Mutating a nanobody against a bacterial carrier domain

The target is a carrier domain-containing protein from an unclassified member of the Verrucomicrobiota, and the sequence used here may be just one domain of it.

Target sequence: MTNTAQRVRELAAEEFQVSANEVQPTSGPEDIKGWDSTAHMRLMARIEETFSVSLDIEEIVEMVTIQAIIDTIKAKIGKS

The binder is a nanobody, a single antibody domain of 112 residues.

Starting design: EVQLVESGGGLVQAGGSLRLSCVASGITEKPPLMAWYRQPPGNERDWVATIHKSFILIADSVKGRFTVSRDNAKNTLYLQMNSLEPEDTATYYCWDHPNKIWGQGTLVTVSS

Predicted complex (target, then binder):
Amino acid sequence: MTNTAQRVRELAAEEFQVSANEVQPTSGPEDIKGWDSTAHMRLMARIEETFSVSLDIEEIVEMVTIQAIIDTIKAKIGKS
Amino acid sequence: EVQLVESGGGLVQAGGSLRLSCVASGITEKPPLMAWYRQPPGNERDWVATIHKSFILIADSVKGRFTVSRDNAKNTLYLQMNSLEPEDTATYYCWDHPNKIWGQGTLVTVSS
Repeated sequence: MTNTAQRVRELAAEEFQVSANEVQPTSGPEDIKGWDSTAHMRLMARIEETFSVSLDIEEIVEMVTIQAIIDTIKAKIGKS
Repeated sequence: EVQLVESGGGLVQAGGSLRLSCVASGITEKPPLMAWYRQPPGNERDWVATIHKSFILIADSVKGRFTVSRDNAKNTLYLQMNSLEPEDTATYYCWDHPNKIWGQGTLVTVSS
């Protein structure tokens, strides 16, 4: 199970104003119309809050697919 | 083999403009995720802007003054810098995320 993956998809769907079915691991800003720069930064803040992680700007600007977001969060959580 | 060459840096007075170029060679993946970073003298490298296809992120400190664009036919990434301030003085680097490659940098000095 991928509680992280499911939660990321839900947060992304909310921020990008799309259904969760439209949020796939390979999805990036070019695949989801609601994924603009403002929504991207709002999502990152929501992720930091939801998962109690701190994201560096270098990480944030490279998290341009749903899978990249999931992988980054898992790495942060796994390090504790 | 991917190589990145930045150009366009120089000395400019505050309020002036410069356009930086980053020419990429050996790119086999298109369009790549690329970015501009800068390193002020004696300081750590800071993120400036990122472009992935049509998706663009700009650092708040330069939003409204800097813009980023890409000419895919020329494999060239641009950074247009307007309303330059002395704190924009830095060596500017191009970054190619897929290959983890930096350019050699181009120095921008903004005099007051």

Both chains are numbered sequentially, without an antibody numbering scheme. The site on the target combines the helical residues P29, E30, S37, H40, M41, I57, E58, V61 and E62 with the loop residues W35, D36, V64 and T65, so it offers both nonpolar surface and acidic side chains. The nanobody meets it with its three variable loops, CDR1, CDR2 and CDR3, and part of its framework.

Every structure and every change in binding described here comes from calculation, and none has been measured. Each trial mutates the working design, the best one so far, and is compared with it.

1. The mutation K53→R changes a CDR2 lysine that rests against the target's E30. The variant is predicted to bind more weakly, and the calculation cannot place it on the target with confidence. Arginine keeps the positive charge, so charge alone appears insufficient here. Its broad, flat guanidinium group may fit less easily than the slim end of lysine. K53 stays.

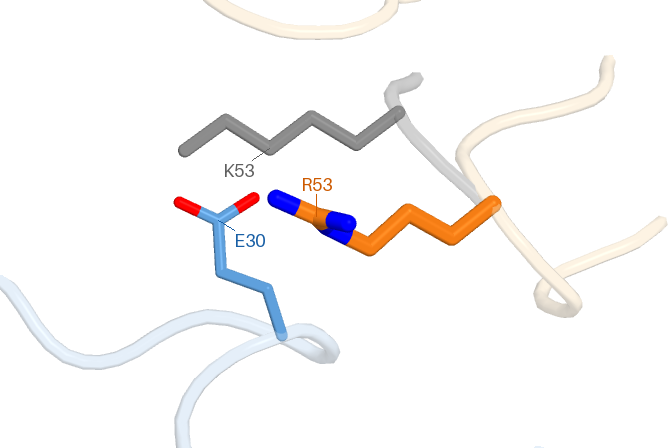
K53→R beside the target's E30, with the old side chain gray, the new one orange and target residues blue, as in all the close-ups. The close-ups each come from a single predicted structure, whose polar contacts are dashed; a bond that most other predictions lack is treated as absent in the text.

2. F55→L replaces a CDR2 phenylalanine that touches the target's P29, W35, D36, S37, H40 and V64. The modelled interaction gets much weaker, and no reliable binding arrangement emerges. Leucine is hydrophobic too, but it is smaller and lacks a flat face, so it probably cannot cover the same surface. The mutation is dropped.

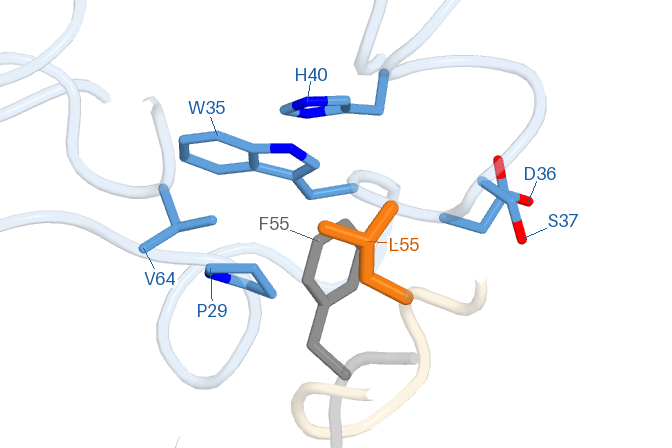
F55→L among the target's P29, W35, D36, S37, H40 and V64.

3. Two prolines change together, P32→N in CDR1 and P98→D in CDR3. Neither is in steady contact with the target. The calculation strongly favors the pair, and this variant becomes the working design. The new residues make no steady contact either, so direct contacts do not explain the gain. Proline restricts the backbone, and its removal may let a loop settle into a more suitable shape, but the trial cannot tell which mutation matters.

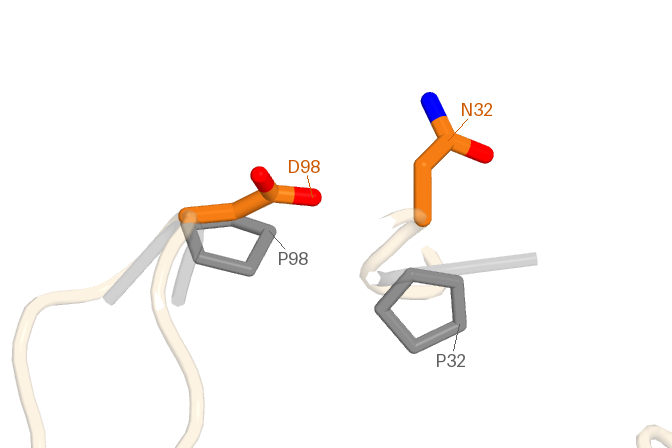
P32→N and P98→D, with no target residue near enough to be drawn.

4. L57→F alters a CDR2 leucine that, in the working design, lies against the target's S37, H40, M41 and V61. The variant is predicted to bind much more weakly, and its position on the target is uncertain. The rigid ring is probably a poor match for a space that suits the branched tip of leucine. L57 is retained.

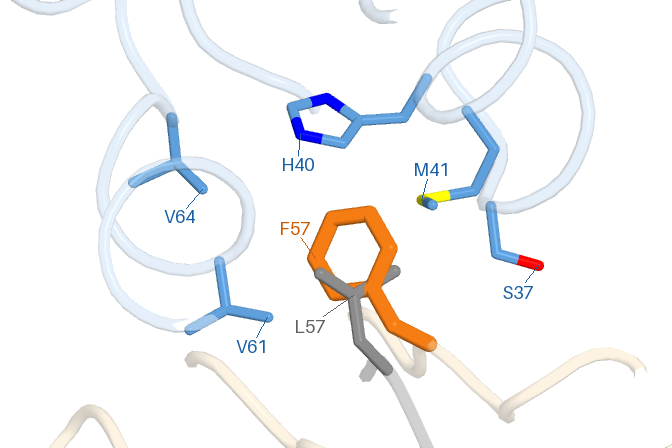
L57→F with the target's S37, H40, M41, V61 and V64.

5. S54→M and F55→M change neighbors in CDR2. In the working design both make backbone hydrogen bonds to the target's E30, and the F55 ring occupies the patch from P29 to V64 described in trial 2. The double mutation is heavily disfavored by the calculation, which yields no trustworthy complex. A flexible methionine may be a poor substitute for the ring, and extra bulk at 54 may disturb the loop, though the two effects cannot be separated. Neither mutation is kept.

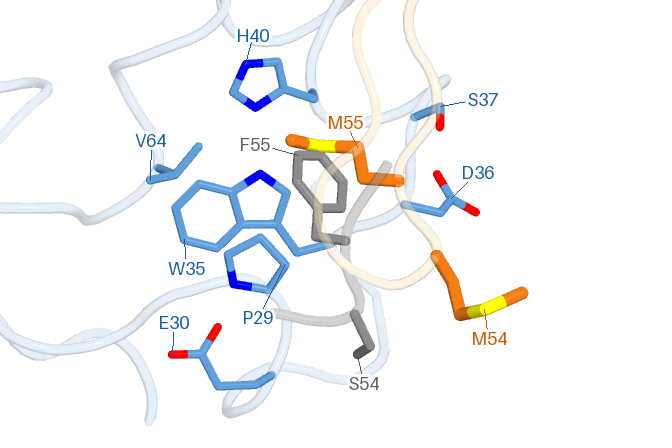
S54→M and F55→M near the target's P29, E30, W35, D36, S37, H40 and V64.

6. F55→N puts a small amide in place of the ring that contacts the target's P29, W35, H40 and their neighbors. Predicted binding falls sharply, and the model does not settle on a placement. Asparagine offers little nonpolar surface and would have to give up water to enter the patch, which probably costs more than it returns. F55 stays.

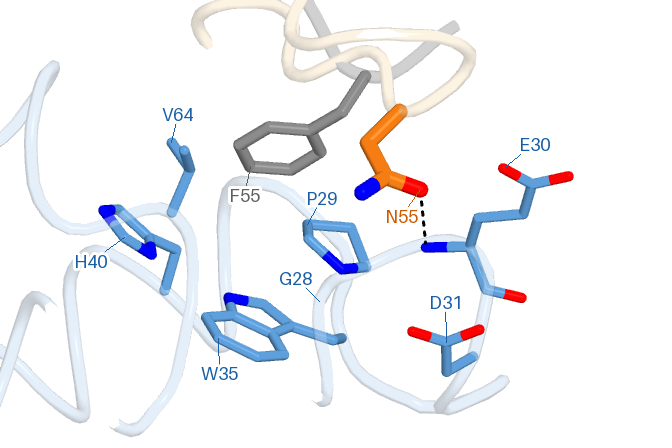
F55→N with the target's G28, P29, E30, D31, W35, H40 and V64.

7. T50→Q lengthens a CDR2 residue that touches the target's V61. The modelled interaction becomes much weaker, with no dependable structure for the complex. Glutamine remains polar but reaches farther than threonine, and there may be no room for its amide beside the valine. The working design is unchanged.

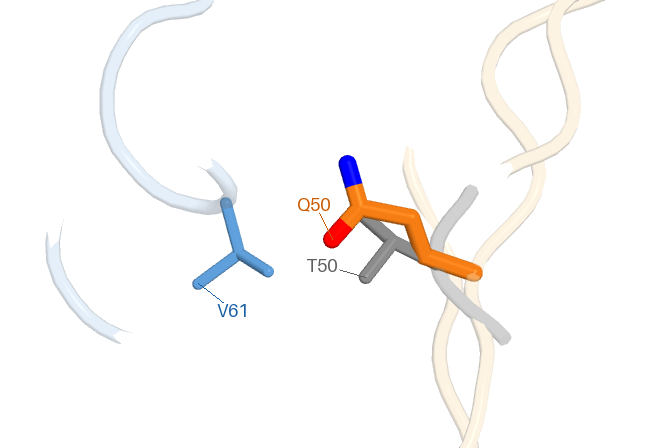
T50→Q next to the target's V61.

8. F55→L is now made in the design that carries N32 and D98, where F55 has its ring contacts and its backbone hydrogen bond to the target's E30. The variant is predicted to bind more weakly. This time the complex can be modelled, and leucine still touches the target's P29, D36, S37 and H40. It loses W35, V64 and the hydrogen bond, which supports the idea that it fills only part of the space. Phenylalanine is retained.

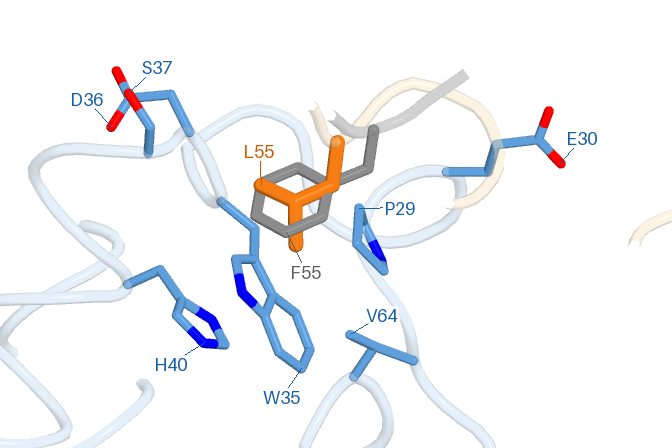
F55→L with the target's P29, E30, W35, D36, S37, H40 and V64.

9. F55→I tries the isomer of leucine against the same target patch, which includes P29, W35 and V64. The calculation strongly disfavors it and leaves the binding arrangement unresolved. Isoleucine branches next to the backbone and, like leucine, lacks the reach and flatness of the ring. Hydrophobicity alone does not seem to satisfy this position, and the mutation is discarded.

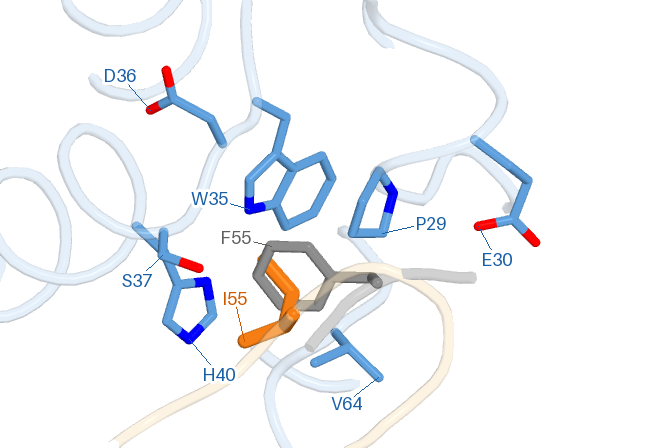
F55→I amid the target's P29, E30, W35, D36, S37, H40 and V64.

10. T50→V exchanges a hydroxyl for a methyl group on the binder residue that contacts the target's V61. The variant is predicted to bind far more weakly and cannot be docked convincingly. The contact with V61 does not explain this, since valine is nearly the same shape and should suit a nonpolar partner. Taken with trial 7, the result suggests that both the compact size and the hydroxyl of threonine matter, perhaps in supporting the shape of CDR2. T50 stays.

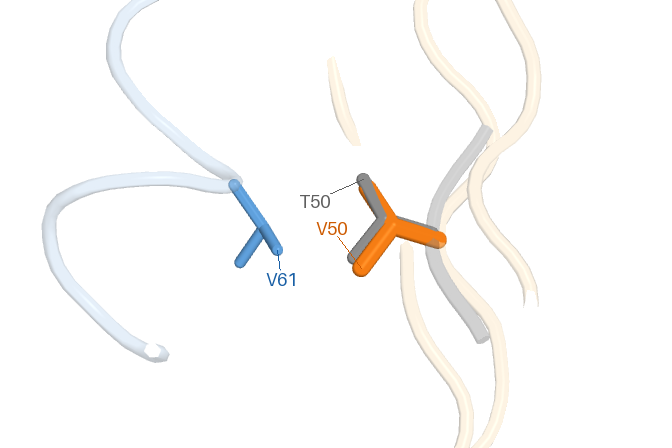
T50→V beside the target's V61, with the variant laid onto the earlier design's pose.

11. L33→Q in CDR1 is combined with H97→D in CDR3. Both original residues lie against the target's E62, and H97 also hydrogen-bonds to it. The modelled interaction weakens greatly. Q33 only grazes the target's V61, E62 and V64, while D97 brings a negative charge close to that of E62. The binder also loses the hydrogen bond from W95 to E62 and the contact between Y37 and the target's E58. Charge repulsion and poorer packing are both plausible causes, and this trial isolates neither. Both mutations are dropped.

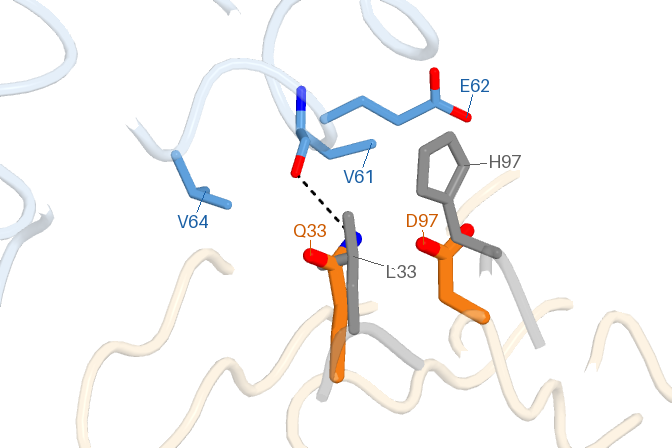
L33→Q and H97→D with the target's V61, E62 and V64.

12. L57→S shortens the side chain that meets the target's S37, H40, M41 and V61. The calculation disfavors it by a wide margin, and the nanobody has no well-defined position. Serine probably leaves a gap and puts a hydroxyl where M41 and V61 offer nonpolar surface. Leucine remains.

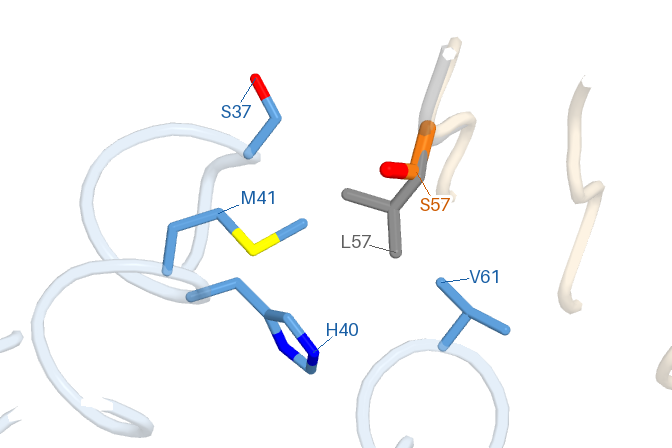
L57→S with the target's S37, H40, M41 and V61, the variant laid onto the earlier design's pose.

13. L57→R brings a long, charged side chain to the same contact with the target's S37, H40, M41 and V61. Much weaker binding is predicted, again without a credible complex. Although the wider site is acidic, none of these immediate neighbors is, so the charge would probably be buried without a partner. The mutation is not carried forward.

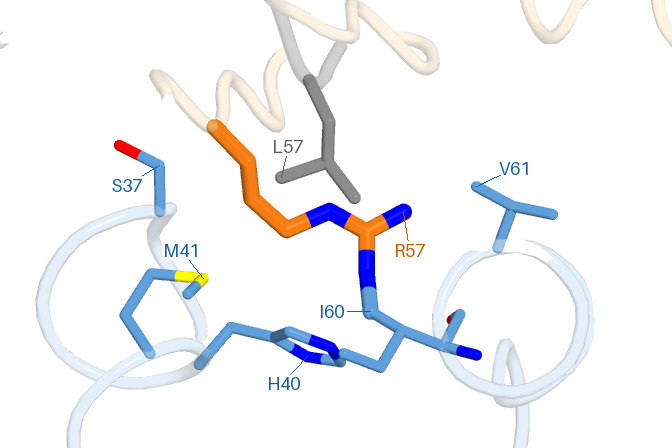
L57→R near the target's S37, H40, M41, I60 and V61.

14. L33→Q is paired with F55→L, changing a binder residue that touches the target's E62 and the ring that touches P29, W35 and their neighbors. The modelled interaction gets far weaker, and the placement is unreliable. F55→L alone caused a smaller predicted loss in this same design in trial 8, so glutamine at 33 probably adds to the cost, perhaps by removing nonpolar surface. The working design keeps L33 and F55.

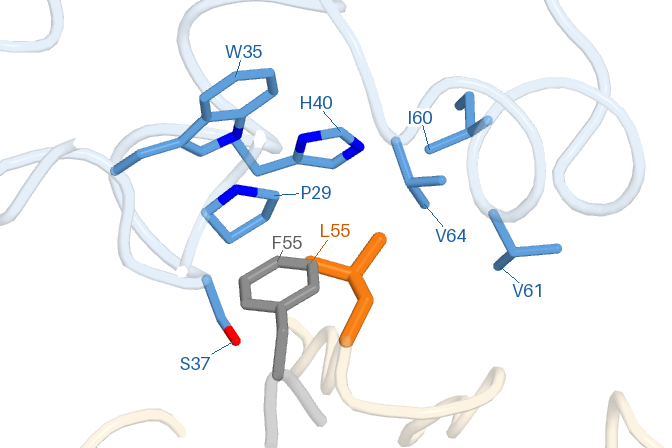
The F55→L mutation of this pair, with the target's P29, W35, S37, H40, I60, V61 and V64.

15. L57→I moves the branch of the side chain that contacts the target's S37, H40, M41 and V61, leaving its size the same. The variant is predicted to bind much more weakly. Isoleucine still reaches H40 and V61 but loses S37 and M41. Since larger, smaller and charged residues are also disfavored, this position appears to depend on the particular shape of leucine, which is kept.

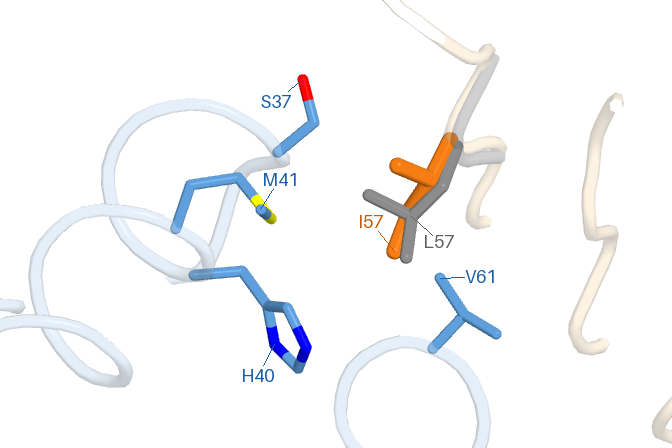
L57→I against the target's S37, H40, M41 and V61.

16. H97→A trims the CDR3 histidine that rests on the target's E62 and hydrogen-bonds to it. The variant is predicted to bind more tightly and becomes the working design. A97 still touches E62, and although the hydrogen bond is gone, the binder's K100 now forms a salt bridge with that glutamate. Removing the ring probably gives the lysine access, and unlike the aspartate of trial 11, alanine adds no repelling charge. A mutation can thus act through a neighboring residue.

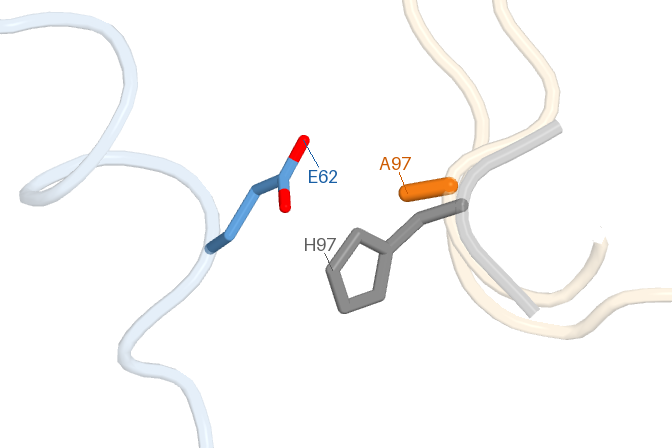
H97→A beside the target's E62.

17. H52→Y changes a CDR2 histidine that touches the target's V64. The modelled interaction gets stronger, and the mutation joins the working design. Y52 keeps the contact with V64 and also reaches the target's P29. The larger ring probably covers more nonpolar surface, and aromatic faces often stack well against proline.

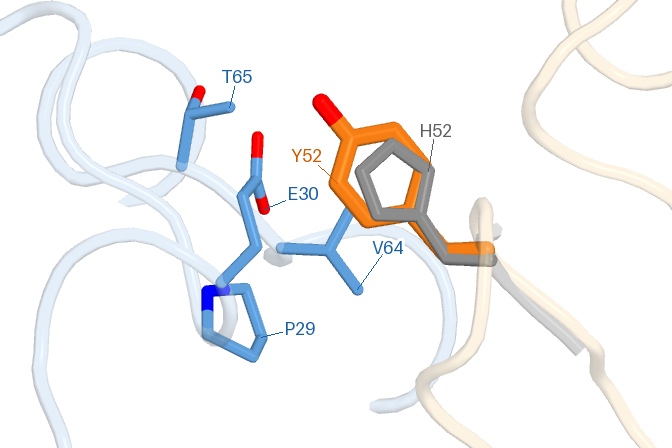
H52→Y with the target's P29, E30, V64 and T65.

18. Y52→N replaces the tyrosine that spans the target's P29 and V64. The calculation strongly disfavors the change and finds no convincing way to seat the nanobody. Asparagine is small and polar, and probably covers neither residue well. The predicted order of tyrosine, histidine and then asparagine suggests that this position rewards a broad aromatic surface. Y52 stays.

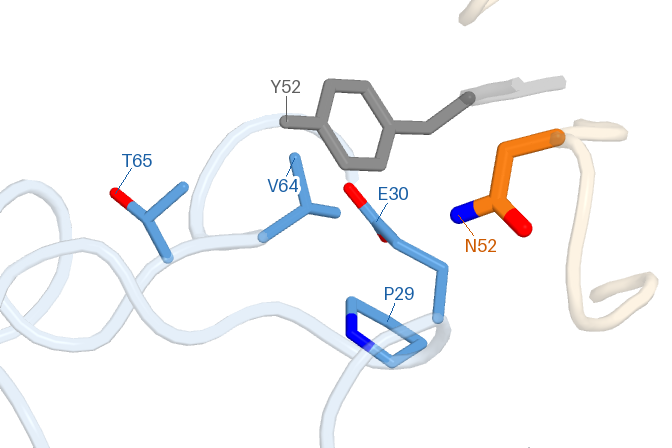
Y52→N with the target's P29, E30, V64 and T65.

The best design overall is the one from trial 17, which carries P32→N, H52→Y, H97→A and P98→D. It is predicted to bind much more tightly than the starting design, and its interface is modelled with confidence.

Final design: EVQLVESGGGLVQAGGSLRLSCVASGITEKPNLMAWYRQPPGNERDWVATIYKSFILIADSVKGRFTVSRDNAKNTLYLQMNSLEPEDTATYYCWDADNKIWGQGTLVTVSS

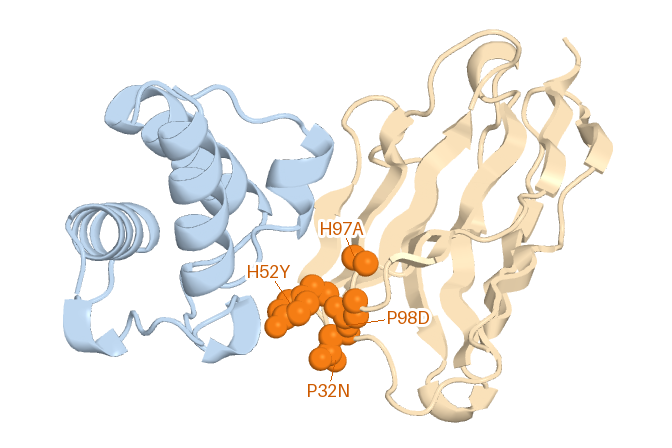
The whole final complex, with the target pale blue, the binder pale orange and the side chains that differ from the start as orange spheres.

Against this target, the predictions favor a closely fitted CDR2. They call for phenylalanine at binder position 55, against the target's P29, W35, D36, S37, H40 and V64, and for leucine at 57, against S37, H40, M41 and V61. Tyrosine at 52 bridges the target's P29 and V64, and threonine is preferred at 50, beside V61. The binder's L33 touches the target's E62 and V64, its Y37 meets E58, and its W47 covers I57 and V61, although Y37 and W47 were never varied.

Around this core, the predictions favor lysines facing the target's glutamates, with K53 forming a salt bridge to E30 and K100 to E62. The binder's W95 also hydrogen-bonds to E62, and a small neutral residue at 97 appears to leave room for K100. N32 and D98 are favored as a pair, without steadily touching the target.

The calculations argue against smaller or nonaromatic residues at 52 and 55 and, less firmly because those mutations came in pairs, against a polar residue at 33 or a negative charge at 97. They also caution against substitutions that look conservative: K53→R, T50→V and L57→I preserve charge, shape and size respectively, yet each is predicted to weaken binding.